# Mutating a nanobody against HapK

The target is the REDY-like protein HapK, from the Terrabacteria group.

Target sequence: MPVVFFLNKLRDGVDPDAYEKWIREVDYPTARALPQIKSYVVAKIDGTLDGKPSPYPYIERVEITDLAEYQAALANGEGMEDFFNQWSSFVGESIAVHGEEIE

Starting nanobody, numbered sequentially along the chain: EVQLVESGGRLVRTGGSLRLSCAASGRDPFINVRGWFRQAPGKEREVVAAIIEIFVRKWHADFVKGRFTISRDNAKNTVYLQMNSLKPEDTAVYYCAAGSVGTREDDFKYWGQGTQVTVSS

Computed backbone of the complex, before any changes:
Amino acid sequence: MPVVFFLNKLRDGVDPDAYEKWIREVDYPTARALPQIKSYVVAKIDGTLDGKPSPYPYIERVEITDLAEYQAALANGEGMEDFFNQWSSFVGESIAVHGEEIE
Amino acid sequence: EVQLVESGGRLVRTGGSLRLSCAASGRDPFINVRGWFRQAPGKEREVVAAIIEIFVRKWHADFVKGRFTISRDNAKNTVYLQMNSLKPEDTAVYYCAAGSVGTREDDFKYWGQGTQVTVSS
């Protein structure tokens, strides 16, 4: 099953509650409207198992139909420029990786 | 680590065209944006155009829309700035840059040394 993960840090000064509200009101509806995305969840990471702050406070898991189809939808989709501008107003650093889930 | 090398800056006449190149070497998994900035004498450095590599999306500043186009050659790991309909006001040192997820100067971690573009009347 093809997947993409984003390991994210918020910009300095961004309110986490505002980002999470944006996820619920904008991010999730946008993802649900794309046929190339089968499932999309964002996990808020409370910390490392040894009790320290996580280097990535938020992790996105995107289950996709196909990497090239997913990338084309983001590159060419109507409203995706505005979506990226909004996302990047919250997220200041990201590592994006893709692969296959082992079943 | 990423190293960036610009090329292609030169003297051109008003109304002319020029293509700048920015070759990248090395690797940093936090880099998702490649961009062009410019700095004219006595002015602050300003973003001209950017490409978000993981989404293959392009952004251009309003003052260059319709005249400049950013593009990418994945095989060469090179980003270009096609500059058309050049004006004397475009005279500046042009820098390529690589950064995390935004288009503001503070979002860019790696910088080239710059290439001079001069637009004559």

All structures and binding outcomes here come from a structure prediction model, and none has been measured experimentally.

## Round 1: Ser100→Leu

Ser100, in the binder's CDR3 loop, hydrogen-bonds to the backbone of target Gly92 and rests against Glu93. With leucine, predicted affinity rises, and the mutation enters the working design.

Leu100 loses the hydrogen bond and only grazes those two residues, so its contacts do not explain the gain.

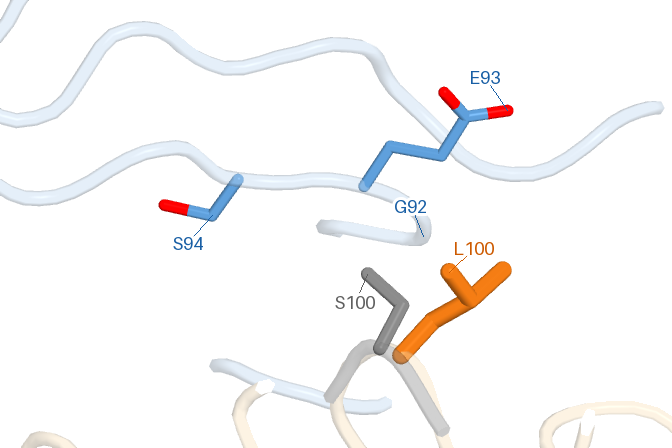
Ser100→Leu beside target Gly92, Glu93 and Ser94, with the old side chain gray, the new one orange and target residues blue. Dashes in these pictures mark polar contacts in a single prediction; the text follows the consensus of the predictions, so the two can differ.

## Round 2: Arg57→Thr

In CDR2, Arg57 hydrogen-bonds to the target backbone at Leu74 and Ala75 and lies against Ala75, Met80 and Glu81. The threonine variant comes out behind in the prediction, so arginine stays.

Thr57 scarcely reaches target Leu74 and Ala75, and binder Phe30 loses contact with target Glu93. Threonine is probably too short for this helical patch.

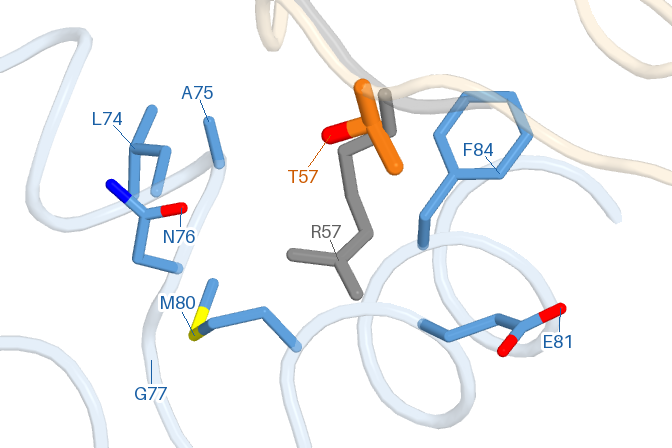
Arg57→Thr, with target residues including Leu74, Ala75, Met80 and Glu81.

## Round 3: Asn32→Ser

Asn32 of CDR1 hydrogen-bonds to the backbone of Ser94, in a target strand. Serine is expected to reduce affinity sharply and is not kept.

Ser32 still makes the bond, while contact with target Glu93 passes from binder Val101 to Leu100. Bonding through a shorter side chain may shift how the loops sit on the strand.

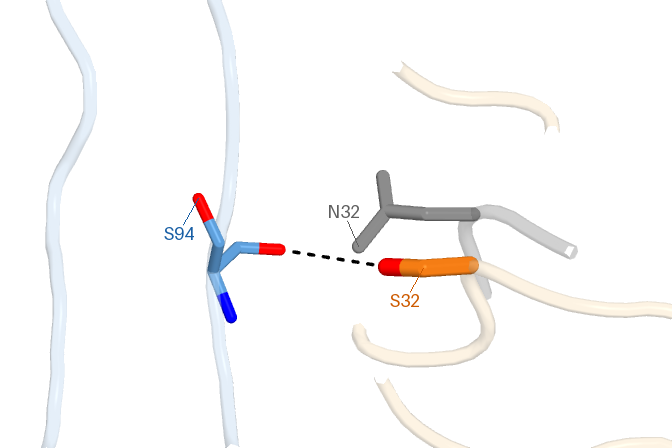
Asn32→Ser next to target Ser94.

## Round 4: Ile54→Val

Ile54 in CDR2 touches a hydrophobic group of target residues: Phe6, Trp87 and Ala96. The modelled interaction gets weaker with valine, and Ile54 remains.

Val54 reaches only Phe6 of the three, and binder Val56 loses target Ala75. Isoleucine's extra carbon likely helps fill this nonpolar space.

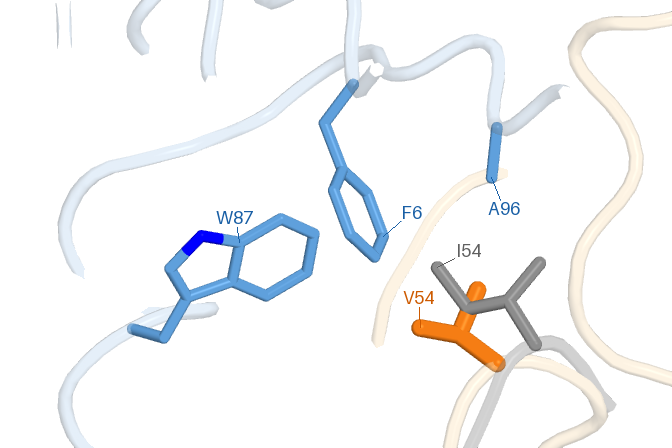
Ile54→Val among target Phe6, Trp87 and Ala96.

## Round 5: Phe30→Thr

The CDR1 residue Phe30 lies against target Tyr56, Glu93 and Ile95. The threonine variant is predicted to bind more tightly and becomes the working design.

Thr30 keeps the contacts with Glu93 and Ile95 but gives up Tyr56. With a hydroxyl and a methyl group, it may suit this partly polar strand surface better than a bulky ring does.

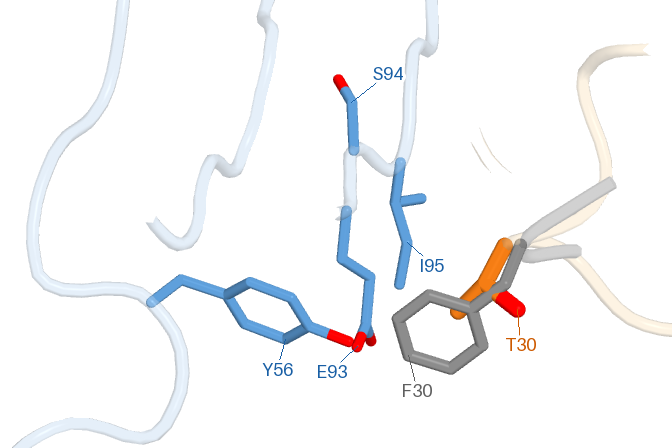
Phe30→Thr with target Tyr56, Glu93, Ser94 and Ile95.

## Round 6: Asp107→Ser

Asp107 in CDR3 forms a salt bridge with Arg11, on a target loop. Predicted affinity falls steeply with serine, so aspartate is retained.

Ser107 hardly contacts the arginine. Binder Val101 gains a backbone hydrogen bond to target Arg11 and a contact with Ser88, but these apparently cannot replace the charge pair.

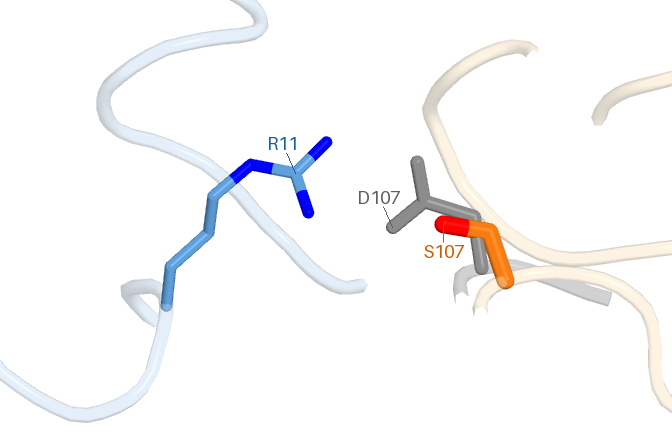
Asp107→Ser near target Arg11.

## Round 7: Val101→Ile

Val101 of CDR3 sits against target Trp87, Gly92 and Glu93. Isoleucine comes out far behind in the prediction and is dropped.

Ile101 touches target Trp87, Ser88 and Gly92, and its backbone hydrogen-bonds to Arg11 and Gly92. However, it loses Glu93, and binder Val56 leaves target Ala75. The larger side chain may displace the binder from a close fit, a reminder that added contacts need not improve a design.

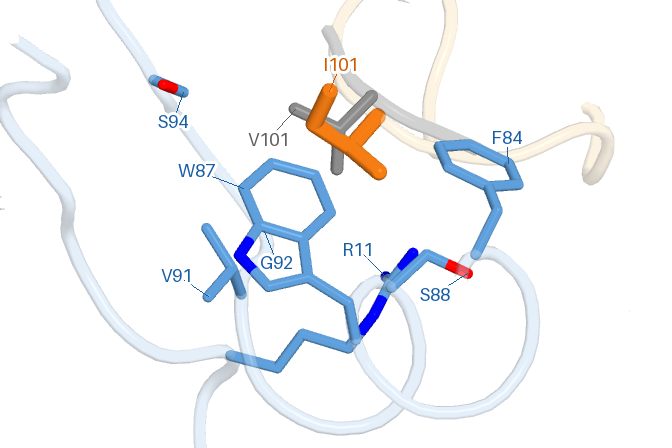
Val101→Ile amid target residues including Arg11, Trp87, Ser88 and Gly92.

## Round 8: Asn32→His

Histidine replaces the CDR1 asparagine that bonds to the backbone of target Ser94. Predicted affinity is about the same, and the working design keeps Asn32.

His32 preserves the bond, though binder Ile54 loses target Trp87. Histidine can place a polar nitrogen at much the same reach as asparagine, which may explain the tolerance.

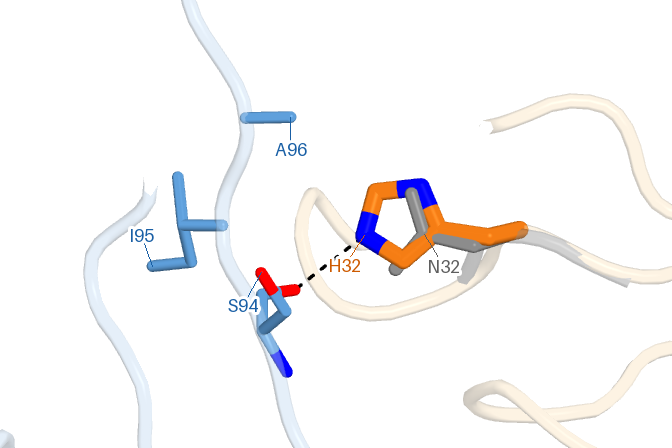
Asn32→His alongside target Ser94, Ile95 and Ala96.

## Round 9: Arg104→Gly

Arg104 in CDR3 holds its positive charge close to that of target Arg11. Glycine leaves the modelled interaction essentially unchanged and is not adopted.

Gly104 makes no consistent contact with the target. Since removing the like charge brings no clear benefit, the repulsion is probably mild.

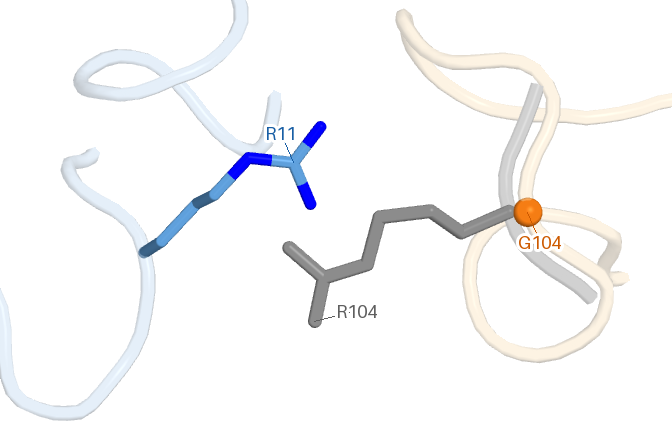
Arg104→Gly and target Arg11.

## Round 10: Asn32→Gln

This mutation lengthens binder Asn32, the partner of target Ser94, by one methylene. The variant is predicted to bind much more weakly, so Asn32 stays.

Gln32 still bonds to the Ser94 backbone, but binder Val101 trades target Gly92 and Glu93 for Ser88 and a backbone hydrogen bond to Arg11. Every residue tried at position 32 makes the Ser94 bond, so the likely requirement is making it at a distance that keeps CDR3 seated.

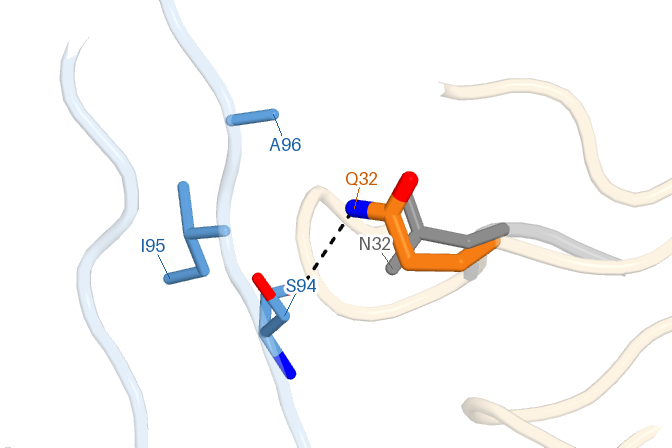
Asn32→Gln by target Ser94, Ile95 and Ala96.

## Round 11: Arg57→Tyr

Tyrosine takes the place of binder Arg57, which spans target Leu74, Ala75, Met80 and Glu81. Predicted affinity falls, and the mutation is discarded.

Tyr57 touches Ala75 and Glu81 but loses Met80 and the backbone hydrogen bonds, while binder Phe55 picks up target Phe6. A rigid ring may follow this surface less well than a flexible chain.

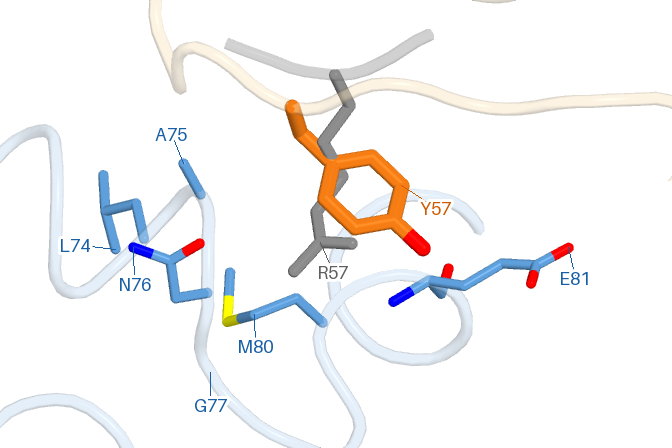
Arg57→Tyr facing target Leu74 to Gly77, Met80 and Glu81.

## Round 12: Arg104→Trp

Binder Arg104, the like-charged neighbor of target Arg11, becomes tryptophan. The two designs come out roughly level in the prediction, and Arg104 remains.

Trp104 leans on Arg11 without evident benefit. As glycine, arginine and tryptophan fare alike, this side chain seems to contribute little.

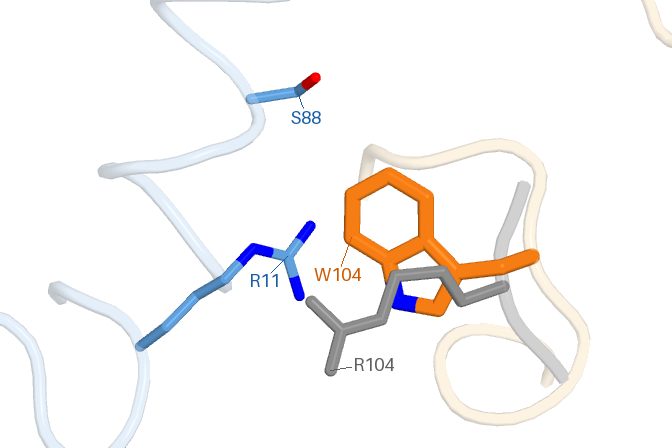
Arg104→Trp with target Arg11 and Ser88.

## Round 13: Arg57→Met

Methionine removes the charged group of binder Arg57, the residue that bonds to the backbone of target Leu74 and Ala75. Predicted affinity holds about steady, and the working design is unchanged.

Met57 lies along target Met80, Glu81 and Phe84. Binder Trp59 now touches and hydrogen-bonds to Glu81, while binder Val56 loses target Ala75. A long, flexible chain, perhaps helped by Trp59, appears able to offset the missing backbone bonds.

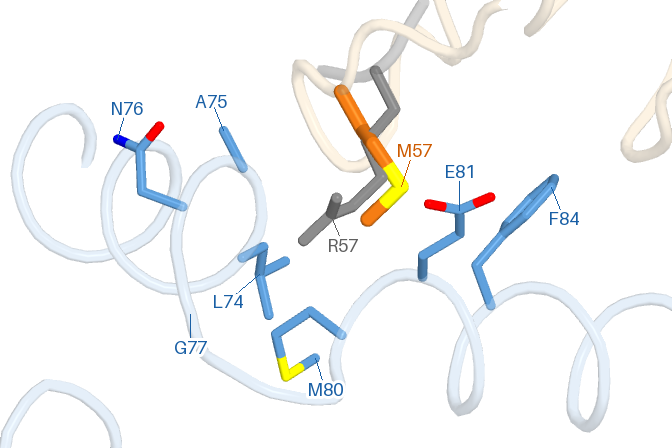
Arg57→Met near target residues including Ala75, Met80, Glu81 and Phe84.

## Round 14: Arg57→Trp

Here an indole ring replaces the side chain of binder Arg57, which contacts target Leu74, Ala75, Met80 and Glu81. The mutation is expected to reduce affinity and is set aside.

Trp57 meets target Ala75, Glu81 and Phe84, and binder Val56 loses Ala75. Like threonine and tyrosine, it lacks the contact with target Met80 that arginine and methionine share, suggesting that flexible reach matters more than bulk.

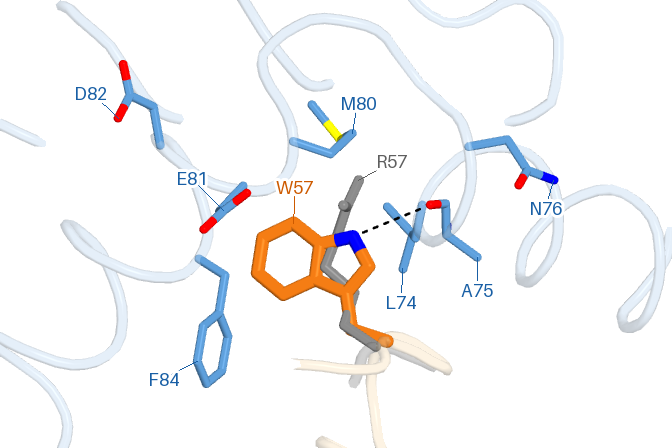
Arg57→Trp with target residues including Ala75, Met80, Glu81 and Phe84.

## Round 15: Phe55→Lys

Phe55 in CDR2 nestles against Phe83, Phe84 and Trp87 on a target helix. With lysine the modelled interaction weakens, so Phe55 is kept.

Of those partners, Lys55 retains only Phe84. A narrow, charged side chain is probably a poor substitute for a broad nonpolar ring in this aromatic cluster.

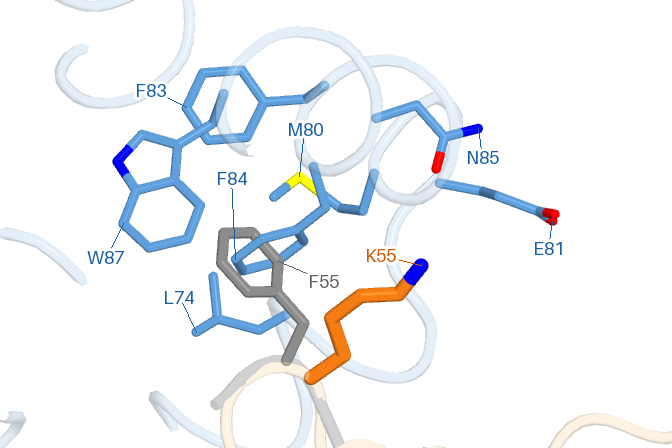
Phe55→Lys among target residues including Phe83, Phe84 and Trp87.

## Round 16: Gly102→Ser

Gly102 in CDR3 only brushes target Arg11. Serine is expected to enhance affinity, and it joins Leu100 and Thr30 in the working design.

Ser102 hydrogen-bonds to Arg11, and binder Arg104 now rests against that residue too. The small hydroxyl likely supplies a polar partner without crowding the loop.

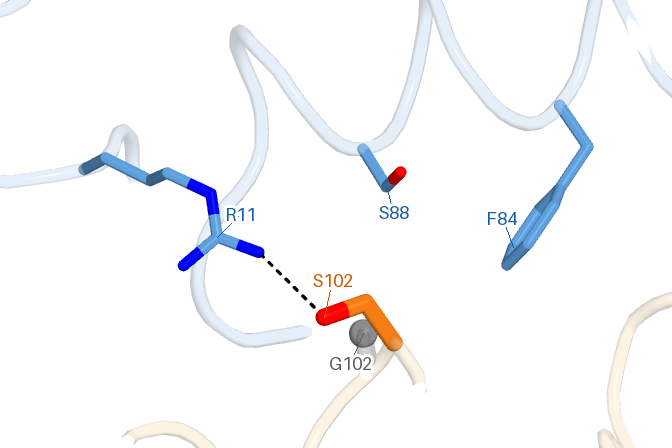
Gly102→Ser beside target Arg11, Phe84 and Ser88.

## Round 17: Val101→Gln

Binder Val101 now contacts target Trp87, Gly92, Glu93 and Ser94. Predicted affinity drops greatly with glutamine, and valine stays.

Gln101 keeps just Trp87 and Gly92. In CDR2, Ile54 and Phe55 lose target Trp87 and Val56 loses target Ala75, although Ile54 gains target Ala96. As with isoleucine, a side chain larger than valine seems to disturb the fit well beyond its own position.

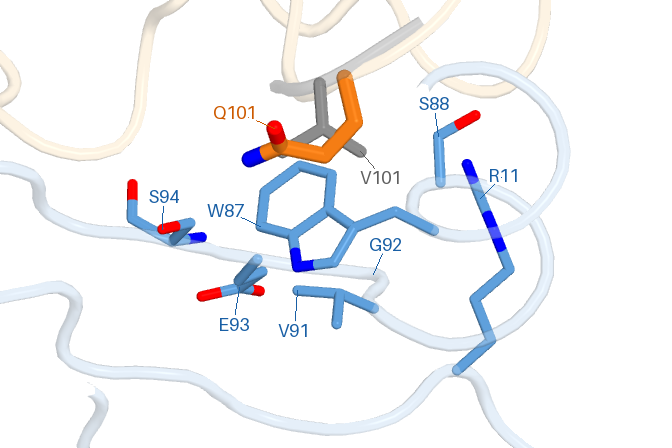
Val101→Gln with target residues including Trp87, Gly92, Glu93 and Ser94.

## Round 18: Ser102→Glu

Glutamate replaces binder Ser102, which hydrogen-bonds to target Arg11. This variant is predicted to bind more weakly and is not carried forward.

Glu102 forms a salt bridge with Arg11, touches target Phe84 and Ser88, and hydrogen-bonds to Ser88. These contacts look favorable and do not explain the loss. One possible cost is stripping water from a larger, charged group.

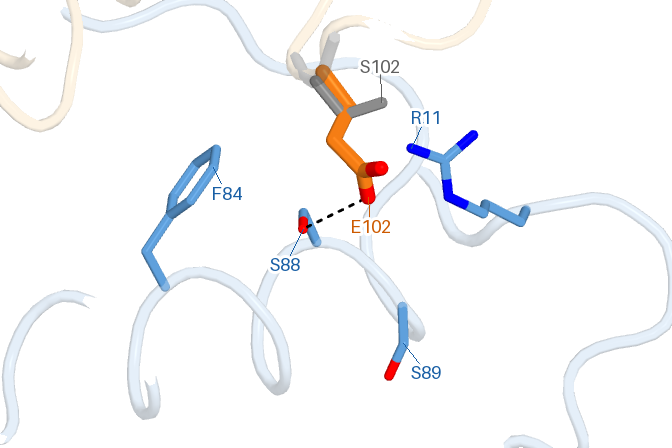
Ser102→Glu near target Arg11, Phe84, Ser88 and Ser89.

## The final design

The best design carries Phe30→Thr, Ser100→Leu and Gly102→Ser. It comes out far ahead of the starting nanobody in the prediction, and its interface is modelled with confidence.

Final sequence: EVQLVESGGRLVRTGGSLRLSCAASGRDPTINVRGWFRQAPGKEREVVAAIIEIFVRKWHADFVKGRFTISRDNAKNTVYLQMNSLKPEDTAVYYCAAGLVSTREDDFKYWGQGTQVTVSS

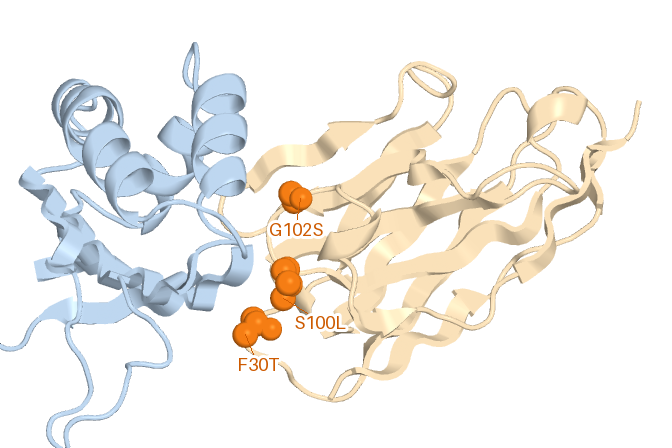
The whole final complex, with HapK pale blue, the nanobody pale orange and the side chains that differ from the start as orange spheres.

## What HapK wants from a binder

On the target's helical surface, the predictions favor nonpolar packing from CDR2: isoleucine over valine at binder position 54, and phenylalanine over lysine at 55, against target Phe83, Phe84 and Trp87. At position 57 they favor a long, flexible arginine or methionine that reaches target Met80, rather than threonine or an aromatic ring.

Along the target strand from Gly92 to Ile95, size appears decisive. The predictions favor asparagine or histidine at binder position 32 and valine at 101, and strongly disfavor serine or glutamine at 32 and isoleucine or glutamine at 101. They also prefer threonine at 30 and, for unclear reasons, leucine at 100.

Around target Arg11, they favor a salt bridge from binder Asp107 and a small hydrogen-bonding serine at 102, while position 104 tolerates very different side chains. The changes to avoid here, as modelled, are removing the charge at 107 and adding a glutamate at 102.